Substitutions in a minibinder against a Synechococcus DUF4124 protein

The target was a DUF4124 domain-containing protein from unclassified Synechococcus.

Target sequence, possibly a single domain: MLRSAIASSVSLLAIALANPLLTANAEETGLEHFWCEAKGTTTFTDAPGDQPATEKVDIRLMAMVNESNGNARIREPVDEDTWDPWGPWGAAIFDGEGVQLYQQILHTKTEVTIFRKSGKFYFLTSQSREFPKFLVTAQGACTRY

Starting sequence of the 90-residue minibinder: MTEKEKKRNKLAAYKLKIMWKRVRDVDEIEEDDKKELKKLIDAAMADPASKKNMKAVAKQIKKIIAKASGELKDYLQQKLTSVSLHIGEI

The two are predicted to dock like this:
């Protein structure tokens, strides 16, 4: 049985290396993984002057952040137990406990904010075009894994 | 249909809706290809448990990928993989 040895290697890192400065590869110790959930709304506005149509949304994502090189990436779920492949690495802003990832793809801006000590999580997606527009806002929490 | 399957299908439909909203104004995509993609997405959103409907979306995404480059191609390849994973679950 290698369960104790595998758990002990994680445990040995926690016991002996609560401080990652003891590793020869600081880039490896800068990598963090988060599982995030948030609740919020998706809002659609089809034309100028229309009332926004709003629906509730549950957002789940996983994130990897690497402070050593200033990058982060996310992936979305397919179902309860199945996930999309990781998206591409992108530049992230590290400011204290906060990590903010921006992604702009095809006129849509996505903003993910993770506070690594408190576990707070903010998710925003918006289109920059006039109409039709959509906006997703959600807040919740992340857990390290 | 179980609650787990309902949630999976609702998520798949939502992801197709968002994909469409991101690509509808991309000038690189030919208008006839956009019109066909929209039609197939609408059918798949109405019945995201239909392998036939989802495979038709995947086929149209592949057609657009073949003509695409750069950021659009990368985005659509990622979405094709996501749709393919959903097809494997249904």
């Amino acid at each position: 049985m290698l369960r104790s040895a595998i758990a002990s290697s994680v445990s040995l890192l926690a016991i002996a290396l609560a401080n990652p400065l003891l590793t020869a590869n600081a880039e490896e110790t800068g990598l963090e993984h988060f599982w995030c959930e948030a609740k919020g709304t998706t809002t659609f506005t089809d034309a100028p002057g229309d009332q926004p149509a709003t629906e509730k949304v549950d957002i789940r994502l996983m994130a990897m952040v690497n402070e050593s090189n200033g990058n982060a990436r996310i992936r979305e779920p397919v179902d309860e137990d199945t996930w999309d492949p990781w998206g591409p690495w992108g530049a992230a802003i590290f400011d204290g406990e906060g990590v903010q990832l921006y992604q702009q793809i095809l006129h849509t801006k996505t903003e993910v904010t993770i506070f690594r000590k408190s576990g707070k999580f903010y998710f925003l997606t918006s289109q920059s075009r006039e109409f039709p527009k959509f906006l997703v806002t959600a807040q919740g929490a992340c857990t390290r894994y | 249909m179980t609650e787990k399957e309902k949630k999976r299908n609702k998520l798949a439909a939502y992801k197709l809706k968002i994909m469409w909203k991101r690509v509808r104004d991309v000038d690189e995509i030919e208008e006839d290809d956009k019109k066909e993609l929209k039609k197939l997405i609408d059918a798949a959103m109405a019945d995201p448990a239909s392998k036939k409907n989802m495979k038709a979306v995947a086929k149209q995404i592949k057609k657009i990928i073949a003509k695409a480059s750069g950021e659009l191609k990368d985005y659509l390849q990622q979405k094709l993989t996501s749709v393919s994973l959903h097809i494997g679950e249904i």

All structures and binding outcomes described here were computed predictions, and none was measured experimentally.

The first mutant, T81L in helix 4 of the binder, scored level with the starting design, which remained the parent. The threonine had rested against target P85, whereas the leucine only grazed it. Elsewhere, binder R8 gained a salt bridge to target D79, while binder I18 and E89 lost their contacts. A larger hydrophobic side chain at position 81 brought no evident benefit.

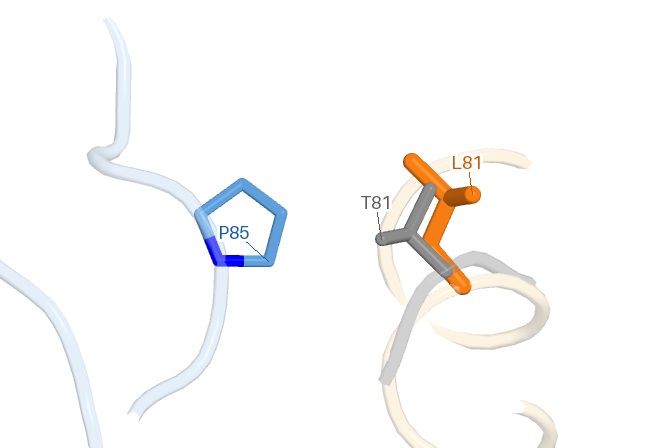
Binder substitution T81L beside target P85, with the old side chain in gray, the new one in orange and the target in blue. Dashes in these pictures mark polar contacts in a single prediction; the text follows the consensus of the predictions, so the two can differ.

K15G with K17R, both in helix 1, was predicted to bind far more weakly than the parent. Binder K15 had formed a hydrogen bond to the backbone of target P77 and a salt bridge to target D84, while binder K17 lay against target F44 and paired with E55. The mutant could not be placed reliably. Arginine preserves charge, whereas glycine removes the side chain and destabilizes helices, so K15G was the likelier cause.

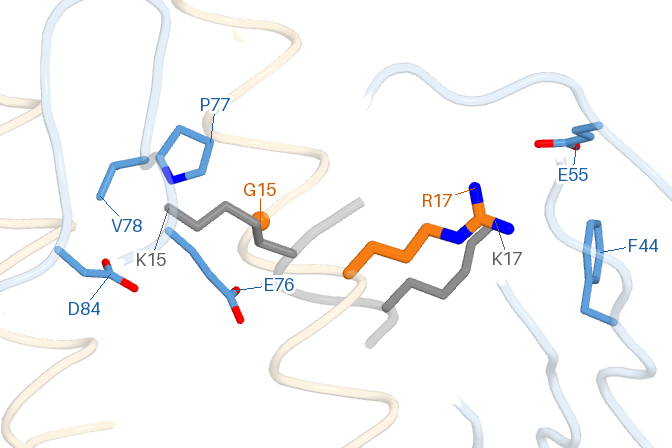
Binder K15G and K17R with target F44, E55, E76, P77, V78 and D84.

The helix 4 mutant L72Y, L85F and H86N scored far below the parent. Binder L72 had contacted target L106, and binder L85 had contacted target V78, which binder H86 only brushed. No dependable complex emerged. Aromatic rings may have been too bulky for the leucine sites, although the substitutions were not tested separately.

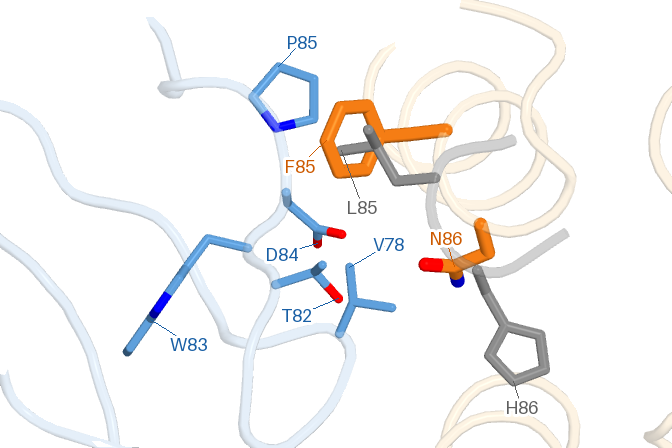
Binder L85F and H86N near target V78, T82, W83, D84 and P85.

Combining K15L with D25G was predicted to be very harmful, and left the binding geometry uncertain. Binder D25, in the loop after helix 1, had made only marginal contact with target H107 and R129. Leucine suits a helix but cannot reproduce the bonds from binder K15 to target P77 and D84. Their loss was a plausible explanation, though glycine could also have loosened the loop.

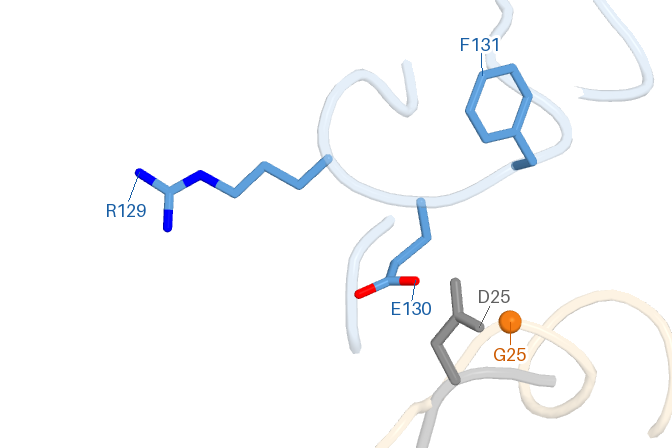
Binder D25G alongside target R129, E130 and F131.

A mutant carrying Y75W and S82V in helix 4 was expected to be a much weaker binder. In the parent, Y75 covered target I105 and L106, and binder S82 was hydrogen-bonded to target D84. Valine has no hydroxyl to offer that carboxylate, and tryptophan needs more room than tyrosine. Without a trustworthy model of the mutant complex, either explanation remained possible.

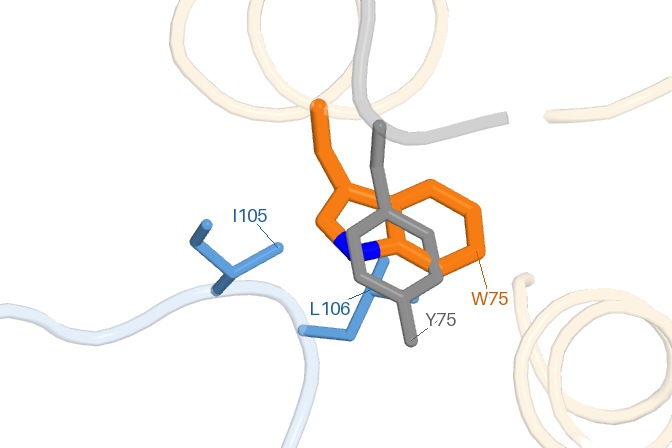
Binder Y75W with target I105 and L106.

L11N with E89Y was greatly inferior by the score. Binder L11, in helix 1, had made nonpolar contact with target P77 and V78. Binder E89, in helix 4, had hydrogen-bonded to target T82 while sitting near the like charge of target D79. The mutant had no well-defined placement. Any relief of repulsion may have been outweighed by putting a polar amide on a hydrophobic patch, or by the bulk of tyrosine.

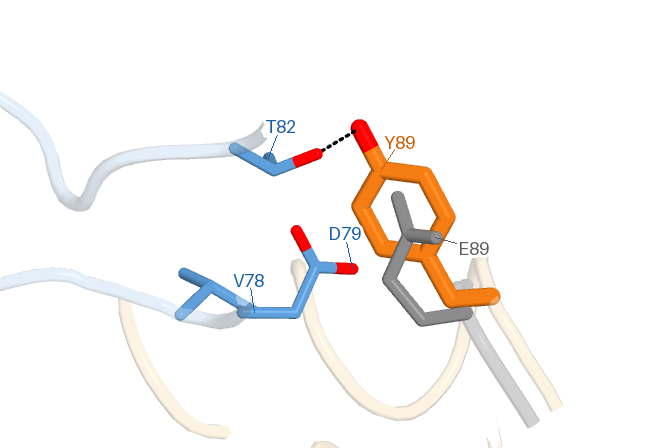
Binder E89Y near target V78, D79 and T82.

K17R with D25K was predicted to bind more tightly, and this mutant became the parent. Binder R17 kept the lysine's contact with target F44 and its salt bridge to E55. Binder K25 reached along target H107, E130, F131 and P132, a surface the aspartate had scarcely engaged. Binder Y14 also settled against target T42, while binder L72 eased away from target L106. Removing a negative charge near target E130 may have helped, but neither substitution was isolated.

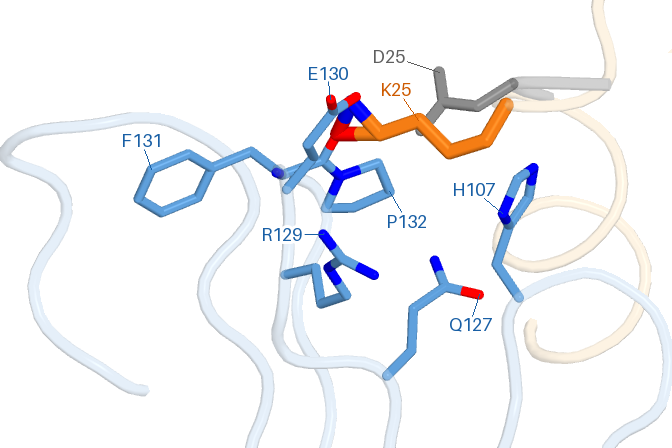
Binder D25K with target H107, Q127, R129, E130, F131 and P132.

R22N with S82N scored far below this new parent. Binder R22, in helix 1, had hydrogen-bonded to target T108 and lain against T108 and F134, while binder S82 bonded to target D84. Asparagine can form hydrogen bonds, but it is much shorter than arginine and larger than serine, so it may have fitted either site poorly. The predicted complex was too uncertain to distinguish between them.

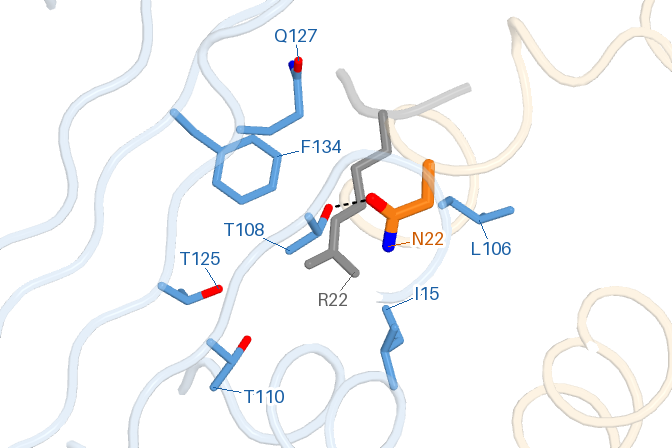
Binder R22N amid target residues including L106, T108, Q127 and F134.

The pair V23I and L72D was predicted to be severely harmful. Binder V23 in helix 1 and L72 in helix 4 had each only skimmed target L106, so these contacts did not explain the size of the effect. No reliable binding mode was found. Aspartate may have been costly in a hydrophobic neighborhood or may have disturbed the binder's own fold.

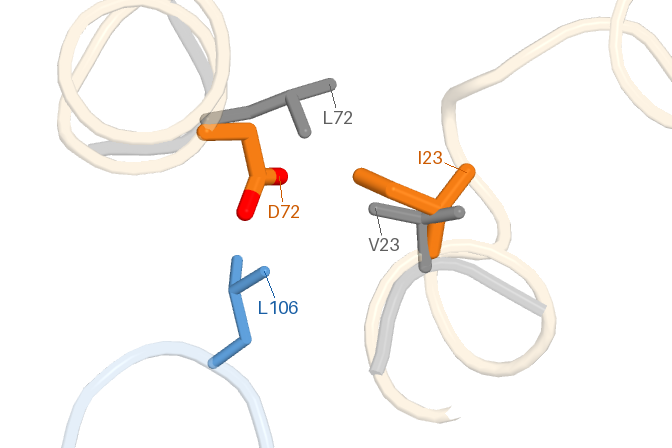
Binder L72D and V23I near target L106, with the mutant superimposed on the parent's pose.

The single substitution K21Y, in helix 1, was expected to give a much stronger binder and was carried forward. The lysine had contacted target F44, P132 and F134 and formed a salt bridge with target D46. Tyrosine kept those nonpolar contacts, added target K133 and exchanged the salt bridge for a hydrogen bond, while its backbone still bonded to target Q127. The ring probably suited this patch of phenylalanine and proline while offering a polar group to D46. The gain came despite binder Y14 losing its hydrogen bond to target T42 and binder E71 its contact with target I105.

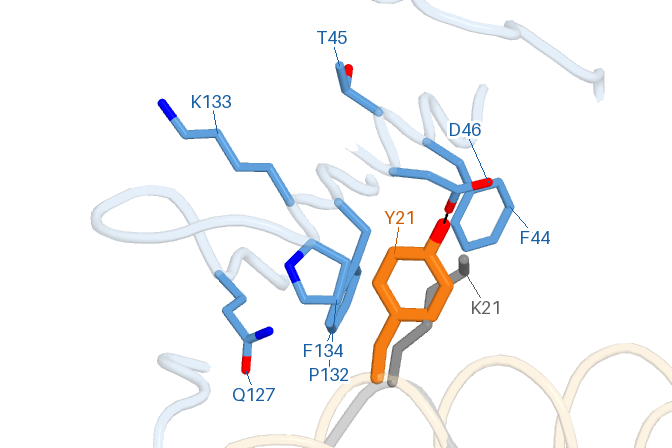
Binder K21Y with target F44, T45, D46, Q127, P132, K133 and F134.

R8M with S82D was predicted to bind much more weakly than the Y21 parent. Binder R8, in helix 1, had formed a salt bridge with target D79, and binder S82 a hydrogen bond with target D84. The mutant's position on the target was unresolved. Both substitutions made the binder less positive opposite an acidic loop, and aspartate at position 82 would probably have repelled target D84.

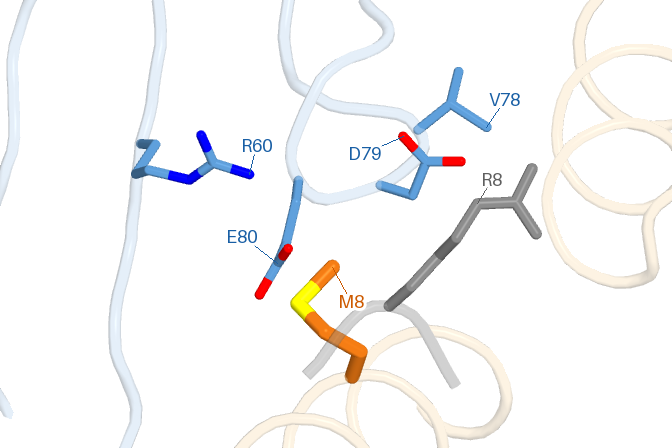
Binder R8M beside target R60, V78, D79 and E80.

The triple mutant R24A, Q78R and E89K scored above the parent and replaced it. Binder A24, in helix 1, still touched target P132. In helix 4, R78 leaned on target P85, where the glutamine had only brushed target W86, G87 and P88. Binder E89 had held no steady contact in this parent, whereas K89 formed a salt bridge with target D79 and a hydrogen bond with target T82. Binder Y14 regained its bond to target T42, and binder K4 switched its salt bridge from target D81 to E80. Charge reversal beside the acidic loop was a reasonable explanation, although the credit could not be divided.

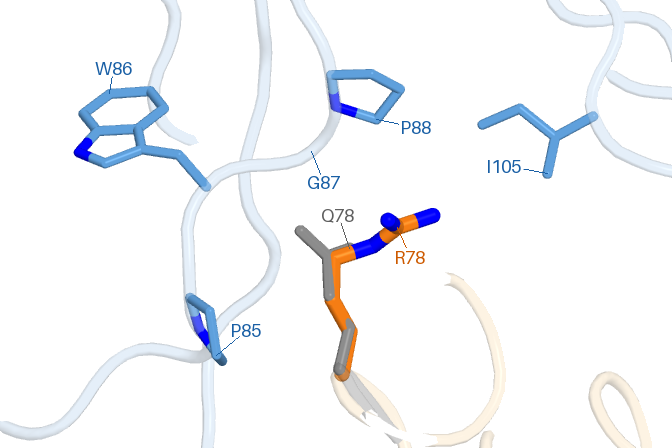
Binder Q78R with target P85, W86, G87, P88 and I105.

E71D, in helix 4, was predicted to be harmless but no improvement, and was not retained. The glutamate had contacted target I105 and L106 and hydrogen-bonded to the L106 backbone. The shorter aspartate hardly reached that leucine, and binder V26 also lost contact with it. These interactions appeared to be dispensable.

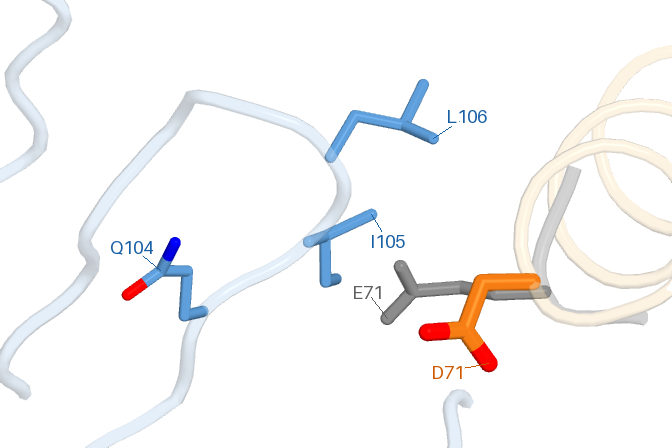
Binder E71D near target Q104, I105 and L106.

V26Q, in the loop after helix 1, scored about the same as the parent, which was kept. Glutamine lay against target L106 as valine had, suggesting that this contact did not require a strictly hydrophobic residue. The neighboring binder K25 shifted from target F131 toward Q127 and E130, bonding to the E130 backbone without a net benefit.

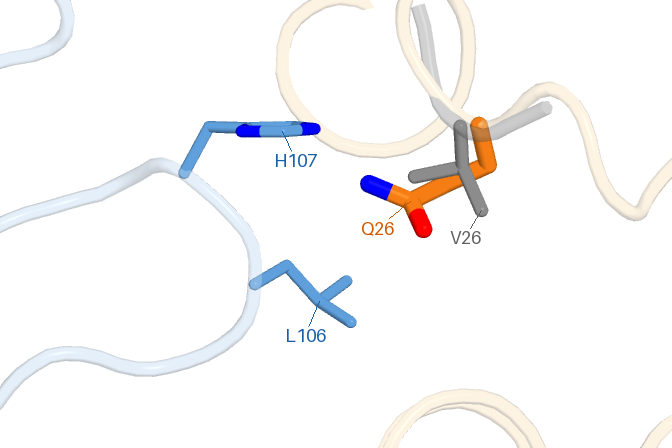
Binder V26Q beside target L106 and H107.

K15R with R22E left predicted binding essentially unchanged and was not adopted. Binder R15 preserved the bonds to target P77 and D84 and added contact with target E76. Binder E22 gave up the arginine's contacts with target I105 and F134, but hydrogen-bonded to target H107, T108 and Q127, including the backbones of H107 and T108. Binder Y21 lost its backbone bond to target Q127, while binder K25 gained a bond to that residue. One polar network seemed to have compensated for another.

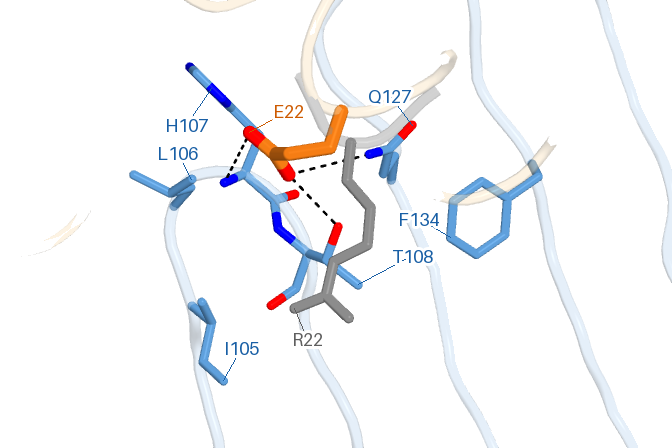
Binder R22E with target I105, L106, H107, T108, Q127 and F134.

A mutant with R22W and K25Q was expected to bind about as well as the parent, which again stayed in place. Binder W22 lay against target I105, T108 and F134 without the arginine's hydrogen bonds, and binder Q25 touched target E130 as well as F131. The backbone bond from binder Y21 to target Q127 was lost. Nonpolar contact may have offset the missing bonds, and neither position appeared to need a positive charge.

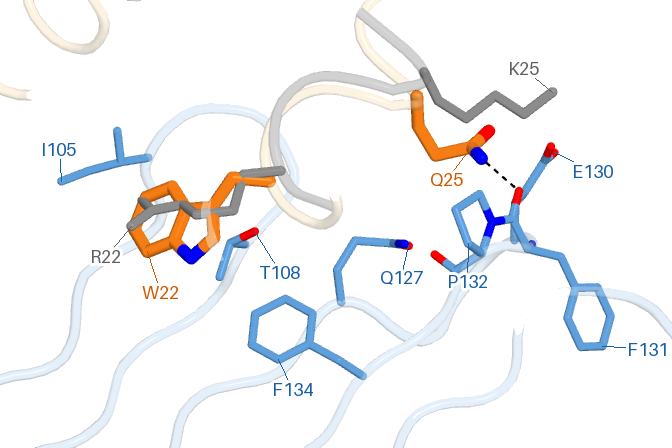
Binder R22W and K25Q with target I105, T108, Q127, E130, F131, P132 and F134.

L11I, Y21H and S82R together were inferior to the parent by the score. Binder I11 made only glancing contact with target P77 and V78, while binder H21 kept all of the tyrosine's partners. Binder R82 bonded to the backbone of target P77 and paired with target D84, and binder K15 lost both interactions and turned to target E76. Competition for the K15 site, looser contact at position 11 or the smaller ring at position 21 could each have contributed.

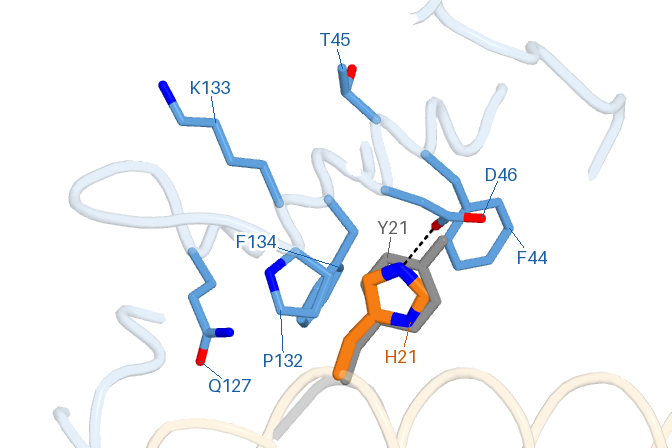
Binder Y21H with target F44, T45, D46, Q127, P132, K133 and F134.

R22K, K25S and K79Q together were predicted to be neutral and were not carried forward. Binder K22 stayed against target T108 and F134 but lacked the arginine's hydrogen bonds, and binder S25 touched target E130 in place of F131. In helix 4, Q79 lost the lysine's faint contact with target E76 and D84. Binder R78 gained contact with target P88, and binder Y21 lost its backbone bond to target Q127. The lost hydrogen bonds again seemed inessential.

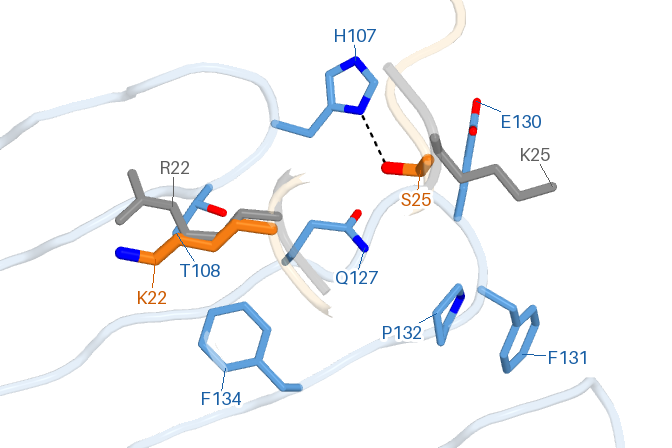
Binder R22K and K25S with target H107, T108, Q127, E130, F131, P132 and F134.

The best design overall carried K17R, K21Y, R24A, D25K, Q78R and E89K. It had a confidently modelled interface and was predicted to bind far more tightly than the starting design.

Its sequence was: MTEKEKKRNKLAAYKLRIMWYRVAKVDEIEEDDKKELKKLIDAAMADPASKKNMKAVAKQIKKIIAKASGELKDYLQRKLTSVSLHIGKI

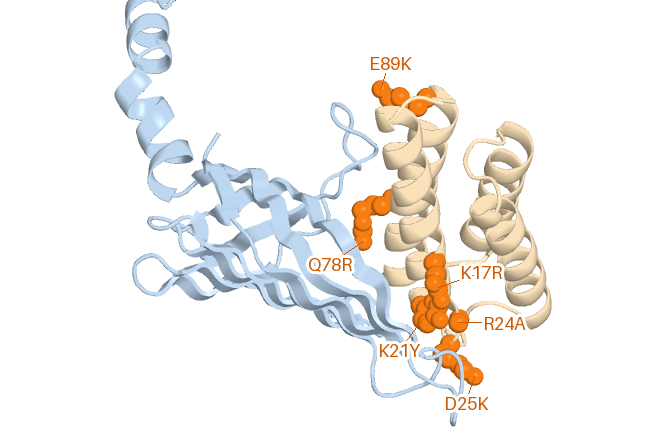
The whole final complex, with the target in pale blue, the binder in pale orange and side chains that differ from the start as orange spheres.

Taken together, the predictions favored an interface carried by binder helices 1 and 4. The clearest preference was for tyrosine at binder position 21, set against target F44, P132 and F134 and hydrogen-bonded to D46. Binder Y14, R17 and I18 also gathered around target F44, with R17 paired to target E55. The favored designs kept binder L11 and L85 against target V78, and binder L72 and Y75 by target L106. Polar, larger or differently branched replacements at these hydrophobic sites appeared only in lower-scoring mutants, always alongside other substitutions.

Opposite the target's acidic loop from E76 to D84, the predictions favored basic residues at binder positions 4, 8, 15 and 89, with lysine or arginine accepted at 15 and a small hydrogen-bonding serine at 82. Binder positions 22, 25, 26 and 71 were more permissive, with lysine, glutamine and serine all serving at 25. Subject to the uncertainty of combined substitutions, the predictions argued against removing the positive charge at 8 or 15, replacing S82, or putting an acidic residue at 72.